# Changing a nanobody against GTPase Era

The target is the Era-type G domain of GTPase Era from Buchnera aphidicola subsp. Acyrthosiphon pisum.

Target sequence: YCGHVIIVGKANVGKSTLLNNIIGKKISIVSRKKNTTQSNITGIKTEDNYQSIYIDTPGVVFDKNNNQMKHHKNNFYQTTQIATLIIFIIDRIDWTIHDEIILNEIKKTKIPILIIINKIDKISNKIILLPFINFLKKKIDFIEILPISAKKISNLILLKNIIKSYLPE

Starting nanobody, numbered sequentially along its chain: QVQLQESGGGLVQAGGSLRLSCAASGYTLSNSTTAWYRQAPGKEREFVAAILLLGGIYYADSVKGRFTISRDNAKNTVYLQMNSLKPEDTAVYYCAADDVLSPDSTDYWGQGTQVTVSS

Folding the sequences together gives this model.
């Protein structure tokens, strides 16, 4: 089993921390140029007969009017030709225009989208999560939503097993 | 107070079947992700099956095609139907739920139920 997994999310949603925990190693990222996109491949996890190749599309970079993702289109298009899963990471319940733009772009791909609501350990009153999940369910018909704390091992075990189910033979 | 109660464990011959139940009190399982884990003597606890908040179902490779997880919202209960049981399925089976409504966001765990498969 081998497949490519796209990781997207606005800046500072915790992509690197989540990837480090999934892979079980500190991610080695190719050095970044100032205000430019990174390399595509962030890490590879091999476990038994499963190989998952994680592709970090660079954190959302918008033009100076914040109307669209910059530099994402070419890399994103090429990556969507090979990927079997998109992981869209949201910071708690902080849904912004940047999240909306990302969602609208990834919906066009017809690739299964897993939404991760990250950093739930930092929410003091988690009762607010249910209305937010219902809000997201109305935007997306065929994805799974997983609220997690990346520090909680049971969340990570479940997440890894979900990812395996989307890796083609 | 949230409580998970497993039942349905026991002794069975290889090739036999058991149905485990995980009944919840103190909250609604349809608002949570529910998973089964197992722990054999001298082994680490391992994932078996899960039914997610939106109804997605996932299995460990070792049980695919033999085990079926389901949820009955009217009874607030999650089931694990275990068919074609093997001696290596012998373990204590645990039900765990992750309640997104809880301020603490802690996993809730049952006490476990023993499944023993004899050859």
């Amino acid at each position: 089993y081998c497949g490519h997994v796209i990781i997207v999310g606005k800046a500072n949603v915790g992509k690197s921390t989540l990837l480090n925990n999934i892979i079980g190693k500190k991610i080695s990222i190719v050095s970044r140029k100032k205000n430019t996109t990174q390399s595509n491949i962030t890490g590879i996890k091999t476990e038994d007969n499963y190989q998952s190749i994680y592709i970090d599309t660079p954190g959302v970079v918008f033009d100076k009017n914040n109307n669209q993702m910059k530099h994402h289109k070419n890399n994103f298009y090429q990556t969507t030709q090979i990927a079997t899963l998109i992981i869209f990471i949201i910071d708690r319940i902080d849904w912004t225009i940047h999240d909306e733009i990302i969602l609208n772009e990834i919906k066009k791909t017809k690739i299964p989208i897993l939404i991760i609501i990250n950093k739930i350990d930092k929410i003091s009153n988690k009762i607010i999560l249910l209305p937010f999940i219902n809000f997201l369910k109305k935007k997306i018909d065929f994805i799974e939503i997983l609220p997690i704390s990346a520090k909680k091992i049971s969340n990570l075990i479940l997440l890894k097993n979900i990812i395996k189910s989307y890796l083609p033979e | 107070q949230v409580q998970l109660q497993e039942s349905g464990g026991g002794l069975v011959q290889a090739g036999g079947s058991l149905r485990l139940s995980c009944a919840a009190s103190g909250y609604t399982l349809s608002n949570s992700t529910t998973a089964w884990y197992r722990q054999a003597p001298g082994k680490e606890r391992e994932f078996v099956a899960a039914i997610l908040l939106l109804g997605g179902i996932y299995y460990a490779d070792s049980v695919k095609g033999r085990f079926t997880i389901s949820r009955d919202n009217a009874k607030n209960t999650v089931y694990l139907q275990m068919n074609s049981l093997k001696p290596e399925d012998t373990a204590v089976y645990y039900c765990a739920a992750d309640d997104v409504l809880s301020p603490d966001s802690t996993d809730y765990w049952g006490q476990g139920t023993q499944v023993t498969v004899s050859s």

Every structure and binding outcome here comes from computational prediction rather than measurement.

## D98W

Problem: What does D98W in CDR3 do to the binder's affinity?

Solution: It lowers predicted affinity. D98 forms a salt bridge with target K152 and a hydrogen bond to target N155. Tryptophan trades both for packing on target S154, and may be too bulky here.

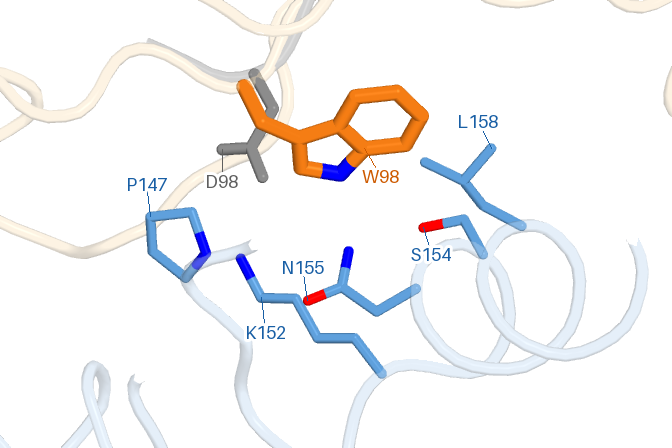
D98W near target P147, K152, S154, N155 and L158, with the old side chain gray, the new one orange and target residues blue. Each close-up shows one of several predicted models, with close polar atoms joined by dashes; the text follows the consensus of the predictions, so the two can differ.

## D98V

Problem: Does D98V make the binder weaker?

Solution: No, it is predicted to be about equivalent, and is not kept. Valine only grazes target I120, P147 and N155. The salt bridge therefore seems dispensable, pointing to size as tryptophan's problem.

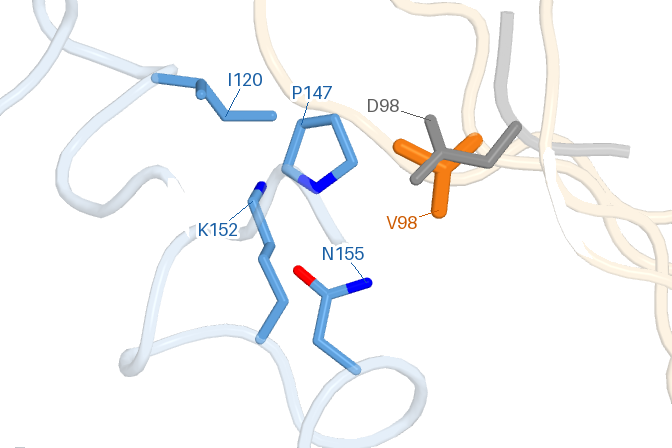
D98V near target I120, P147, K152 and N155.

## L54W and V100Y

Problem: Can L54W and V100Y be made without losing binding?

Solution: Yes, binding is expected to hold steady, and the running best stays. In CDR2, W54 keeps leucine's contacts with target K137 and I145, adds I133 and hydrogen-bonds to E144. In CDR3, Y100 keeps target P147 and adds I120 and L129. The extra contact brings no evident benefit.

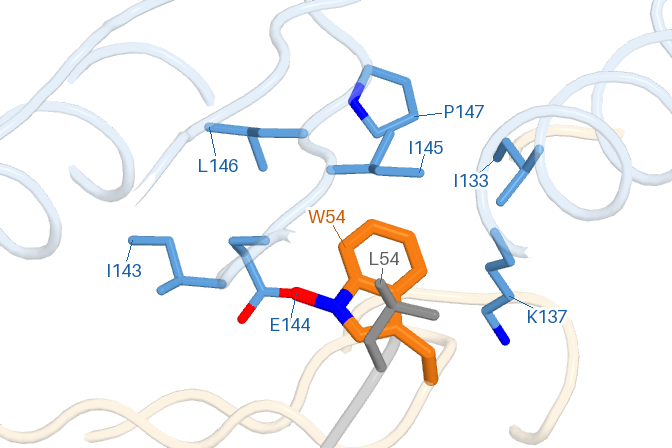
L54W near target I133, K137, E144 and I145.

## T33Y

Problem: Can the T33Y candidate out-bind the running best?

Solution: No, it is predicted to fall slightly short. T33 in CDR1 skims target L158, whereas tyrosine packs against target L146 and L158 and hydrogen-bonds to N155. Binder D107 stops packing on target K152, but that also happens in candidates that tie, so the cause is unclear.

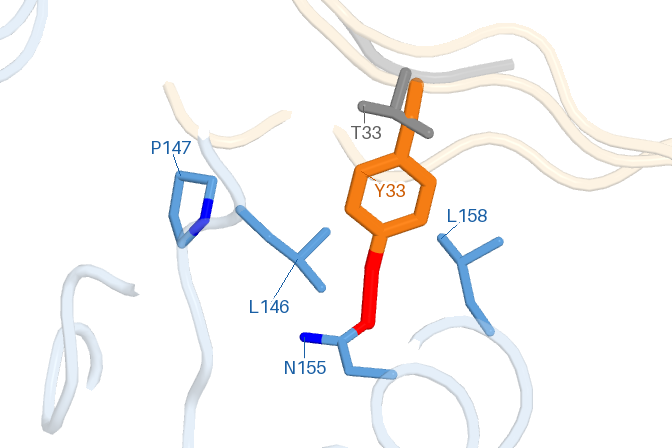
T33Y near target L146, P147, N155 and L158.

## L53E

Problem: Which way does affinity move with L53E?

Solution: Sharply downward, in the prediction. L53 in CDR2 lightly touches target I133 and E144, and the candidate cannot be placed reliably. A negative charge beside a hydrophobic residue and another acid is plausibly unfavorable.

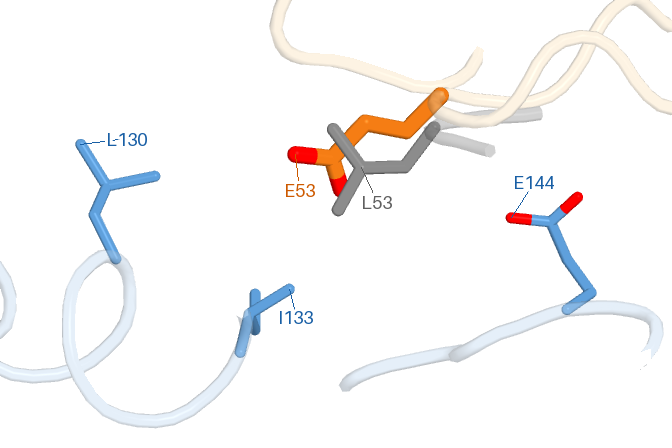
L53E near target L130, I133 and E144.

## N31D, S105D and T106I

Problem: What do N31D, S105D and T106I do to affinity?

Solution: They raise predicted affinity, and all are carried forward. In CDR3, S105 rests on target K126 and makes a backbone hydrogen bond to K152. Aspartate instead forms a salt bridge with target K126 and packs against D121 and K151. Binder position 31 loses its faint contact with target L130, while 106 still grazes target K152. The charge pair may explain the gain, but this candidate does not isolate it.

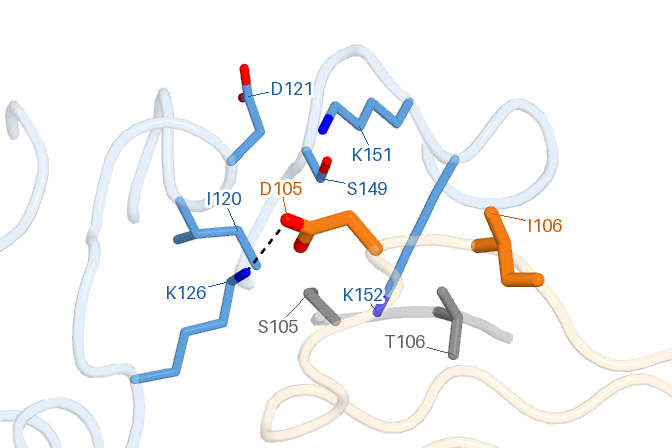
S105D and T106I near target D121, K126, K151 and K152.

## G56N

Problem: Is the binder weaker with G56N?

Solution: No, it is predicted to be slightly stronger, and becomes the running best. Glycine in CDR2 scarcely reaches target E144. Asparagine's amide hydrogen-bonds to that residue and the backbone of target I143, while binder Y58 gains a hydrogen bond to target E144. These bonds may help modestly.

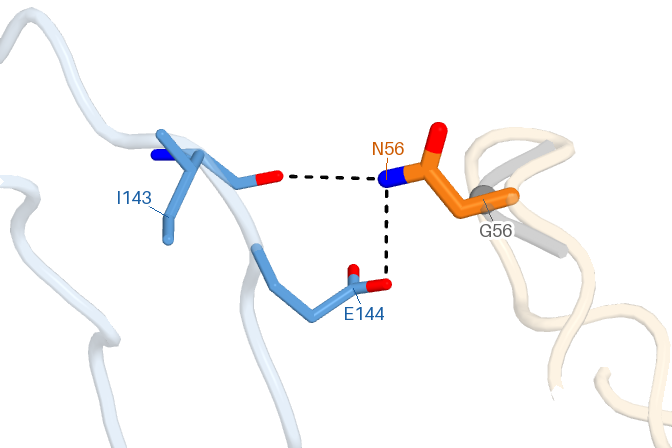
G56N near target I143 and E144.

## T33N and V100L

Problem: Can T33N and V100L be introduced without sacrificing binding?

Solution: Yes, binding is expected to improve, and both are kept. N33 brushes target L146 and P147 as well as L158. L100 lies against target P147, whereas valine in the preceding design meets target L129 and L130. These small shifts neither explain the gain nor show which change supplies it.

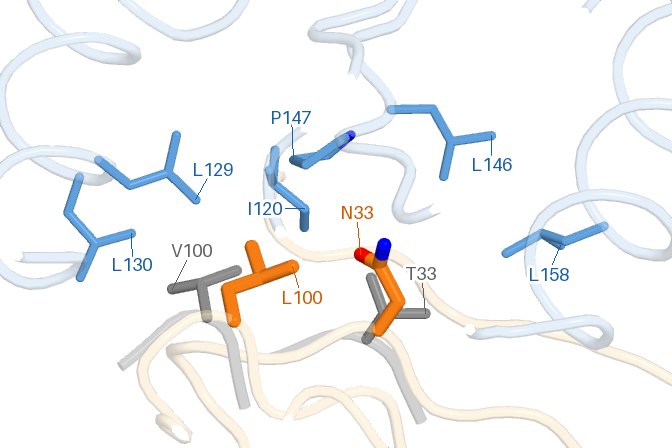
V100L and T33N near target L129, L130, L146, P147 and L158.

## L54D, D98H and D105Y

Problem: Can a candidate with L54D, D98H and D105Y out-bind the running best?

Solution: No, it is predicted to fall far short, with no dependable binding pose. It puts a charge where L54 packs against target K137, F142 and I145, and removes the acids paired with target K152 and K126. Any of these could contribute.

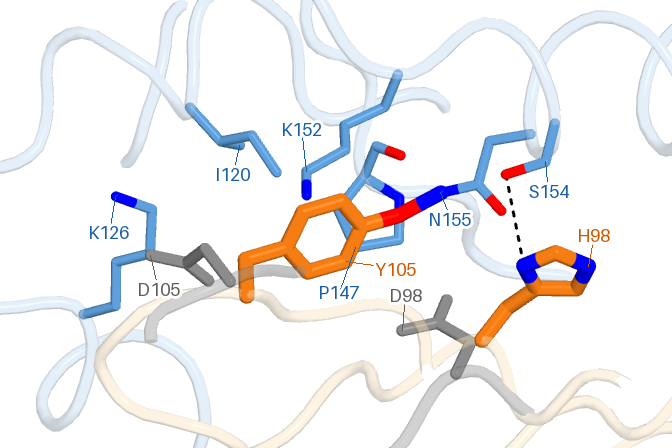
D105Y and D98H near target K126, K152 and N155, with the old binder laid onto the new pose.

## D31N

Problem: In which direction does D31N move affinity?

Solution: Upward, by prediction, so this CDR1 reversion is kept. D31 now presses against target L130, while asparagine only brushes it. A neutral amide probably suits that hydrophobic neighbor better than a charge. The earlier joint gain thus likely comes from S105D, T106I or both.

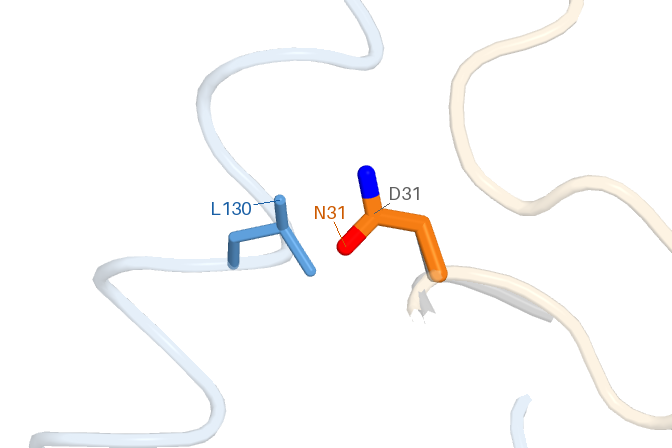
D31N near target L130.

## D105F

Problem: What does D105F do to affinity?

Solution: It lowers computed affinity. Phenylalanine spreads over target I120, D121, K126, I148, S149 and K152, but cannot form aspartate's salt bridge with target K126. Charge pairing appears more valuable here than broad packing.

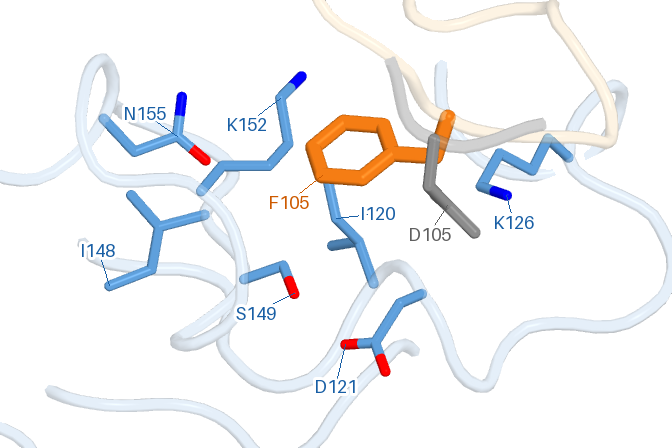
D105F near target I120, D121, K126, I148, S149 and K152.

## N31S and S102W

Problem: Do N31S and S102W weaken the binder?

Solution: Yes, it is predicted to be far weaker. S31 loses asparagine's light contact with target L130, and W102 in CDR3, like serine, hardly reaches target K126. Binder D105 loses its salt bridge and sits close to the like-charged target D121. That indirect disturbance may be responsible, though neither change is tested alone.

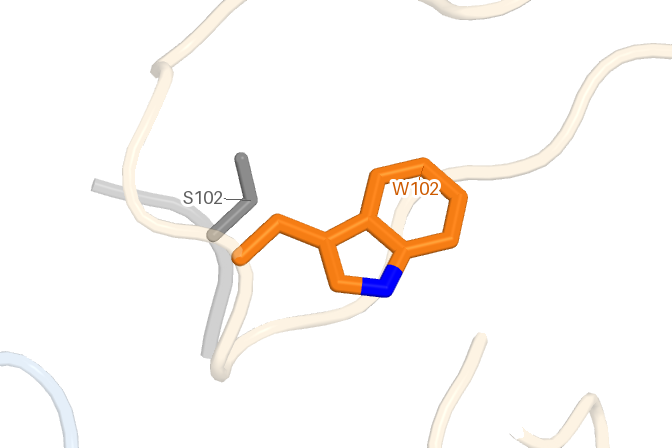
S102W, with no target residue close enough to be drawn.

## N56F and D107F

Problem: Can N56F and D107F be made without losing binding?

Solution: No, binding is expected to drop steeply, and no reliable pose emerges. Phenylalanine side chains cannot replace the hydrogen bonds from N56 to target I143 and E144, or from CDR3's D107 to target S154. Lost bonds or added bulk at either site could be the cause.

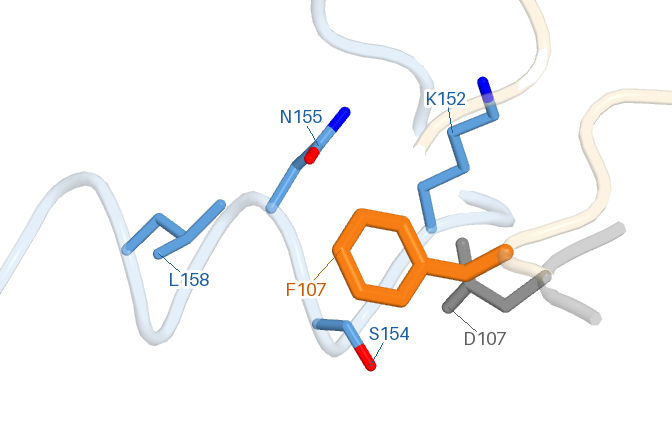
D107F near target K152, S154, N155 and L158.

## N56G

Problem: Can the N56G candidate out-bind the running best?

Solution: No, it ties in the prediction, so N56 stays. Glycine gives up the hydrogen bonds to target I143 and E144, while binder L54 shifts from target K137 to I133. Together with the slight gain from G56N, this suggests those bonds add little.

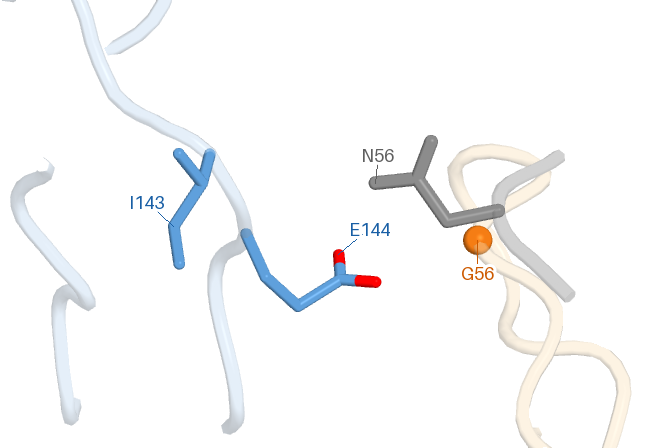
N56G near target I143 and E144.

## N33V, D98W and L101W

Problem: Which way does affinity move with N33V, D98W and L101W?

Solution: Modelled affinity moves downward. W98 exchanges aspartate's polar bonds for packing on target L146, I148, N155 and L158. W101 in CDR3 keeps target L130 and adds I127, while binder position 33 remains peripheral. D98W is a likely contributor, since it also fares worse alone.

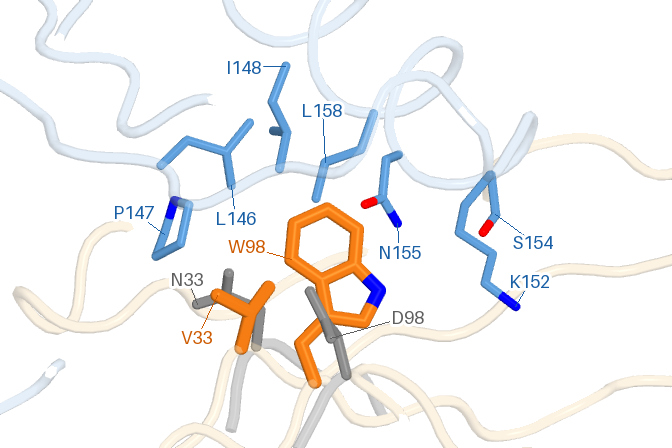
D98W and N33V near target L146, I148, K152, N155 and L158.

## Y58N

Problem: What does Y58N do to affinity?

Solution: It reduces predicted affinity. Y58 in CDR2 hydrogen-bonds to target E144 and lies against I162 and S165. Asparagine contacts target N161 and I162, bonding to the latter's backbone, and binder N56 loses its bond to target I143. The shorter side chain probably cannot span this mixed polar and hydrophobic patch.

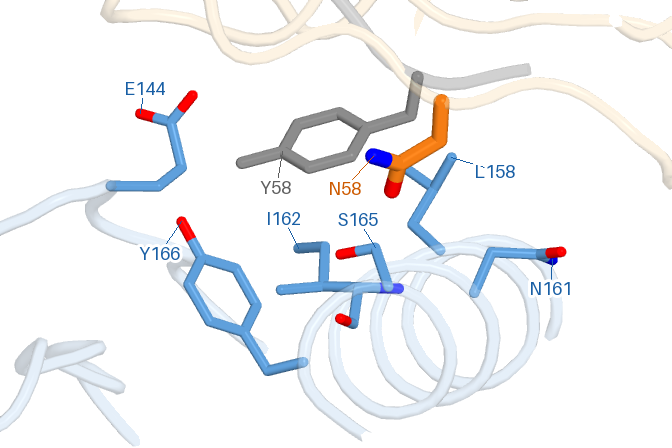
Y58N near target E144, N161, I162 and S165.

## What the target wants from a binder

The overall best design carries T33N, G56N, V100L, S105D and T106I. It is predicted to bind far better than the start, with moderate confidence in its modelled interface.

Final sequence: QVQLQESGGGLVQAGGSLRLSCAASGYTLSNSNTAWYRQAPGKEREFVAAILLLGNIYYADSVKGRFTISRDNAKNTVYLQMNSLKPEDTAVYYCAADDLLSPDDIDYWGQGTQVTVSS

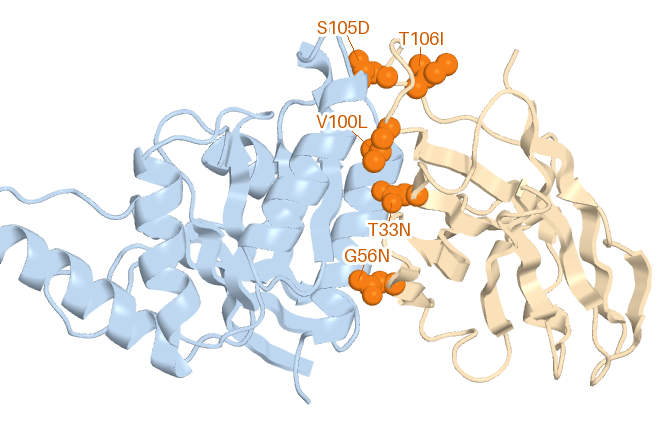
The final complex, with the target pale blue, the binder pale orange and side chains that differ from the start as orange spheres.

In CDR2, the predictions favor hydrophobic L52 and L54 against the target surface around I145, L158 and I162, with tyrosine at binder position 58. Asparagine at 56 is at most a small help. Framework Y37, F47 and D61 also contact the target, but are untested.

In CDR3, they favor L100 and L101 against target P147 and L130, and acids facing lysines: D105 with target K126, and D98 and D107 with target K152. Binder position 98 also tolerates valine. In CDR1, asparagine is preferred to aspartate at 31.

The predictions disfavor glutamate at binder position 53 and aromatic side chains at 98, 105 and, mildly, 33. Aspartate at 54 and aromatics at 56, 102 and 107 are suspect only from combined changes. More contact alone is a poor guide to better predicted binding.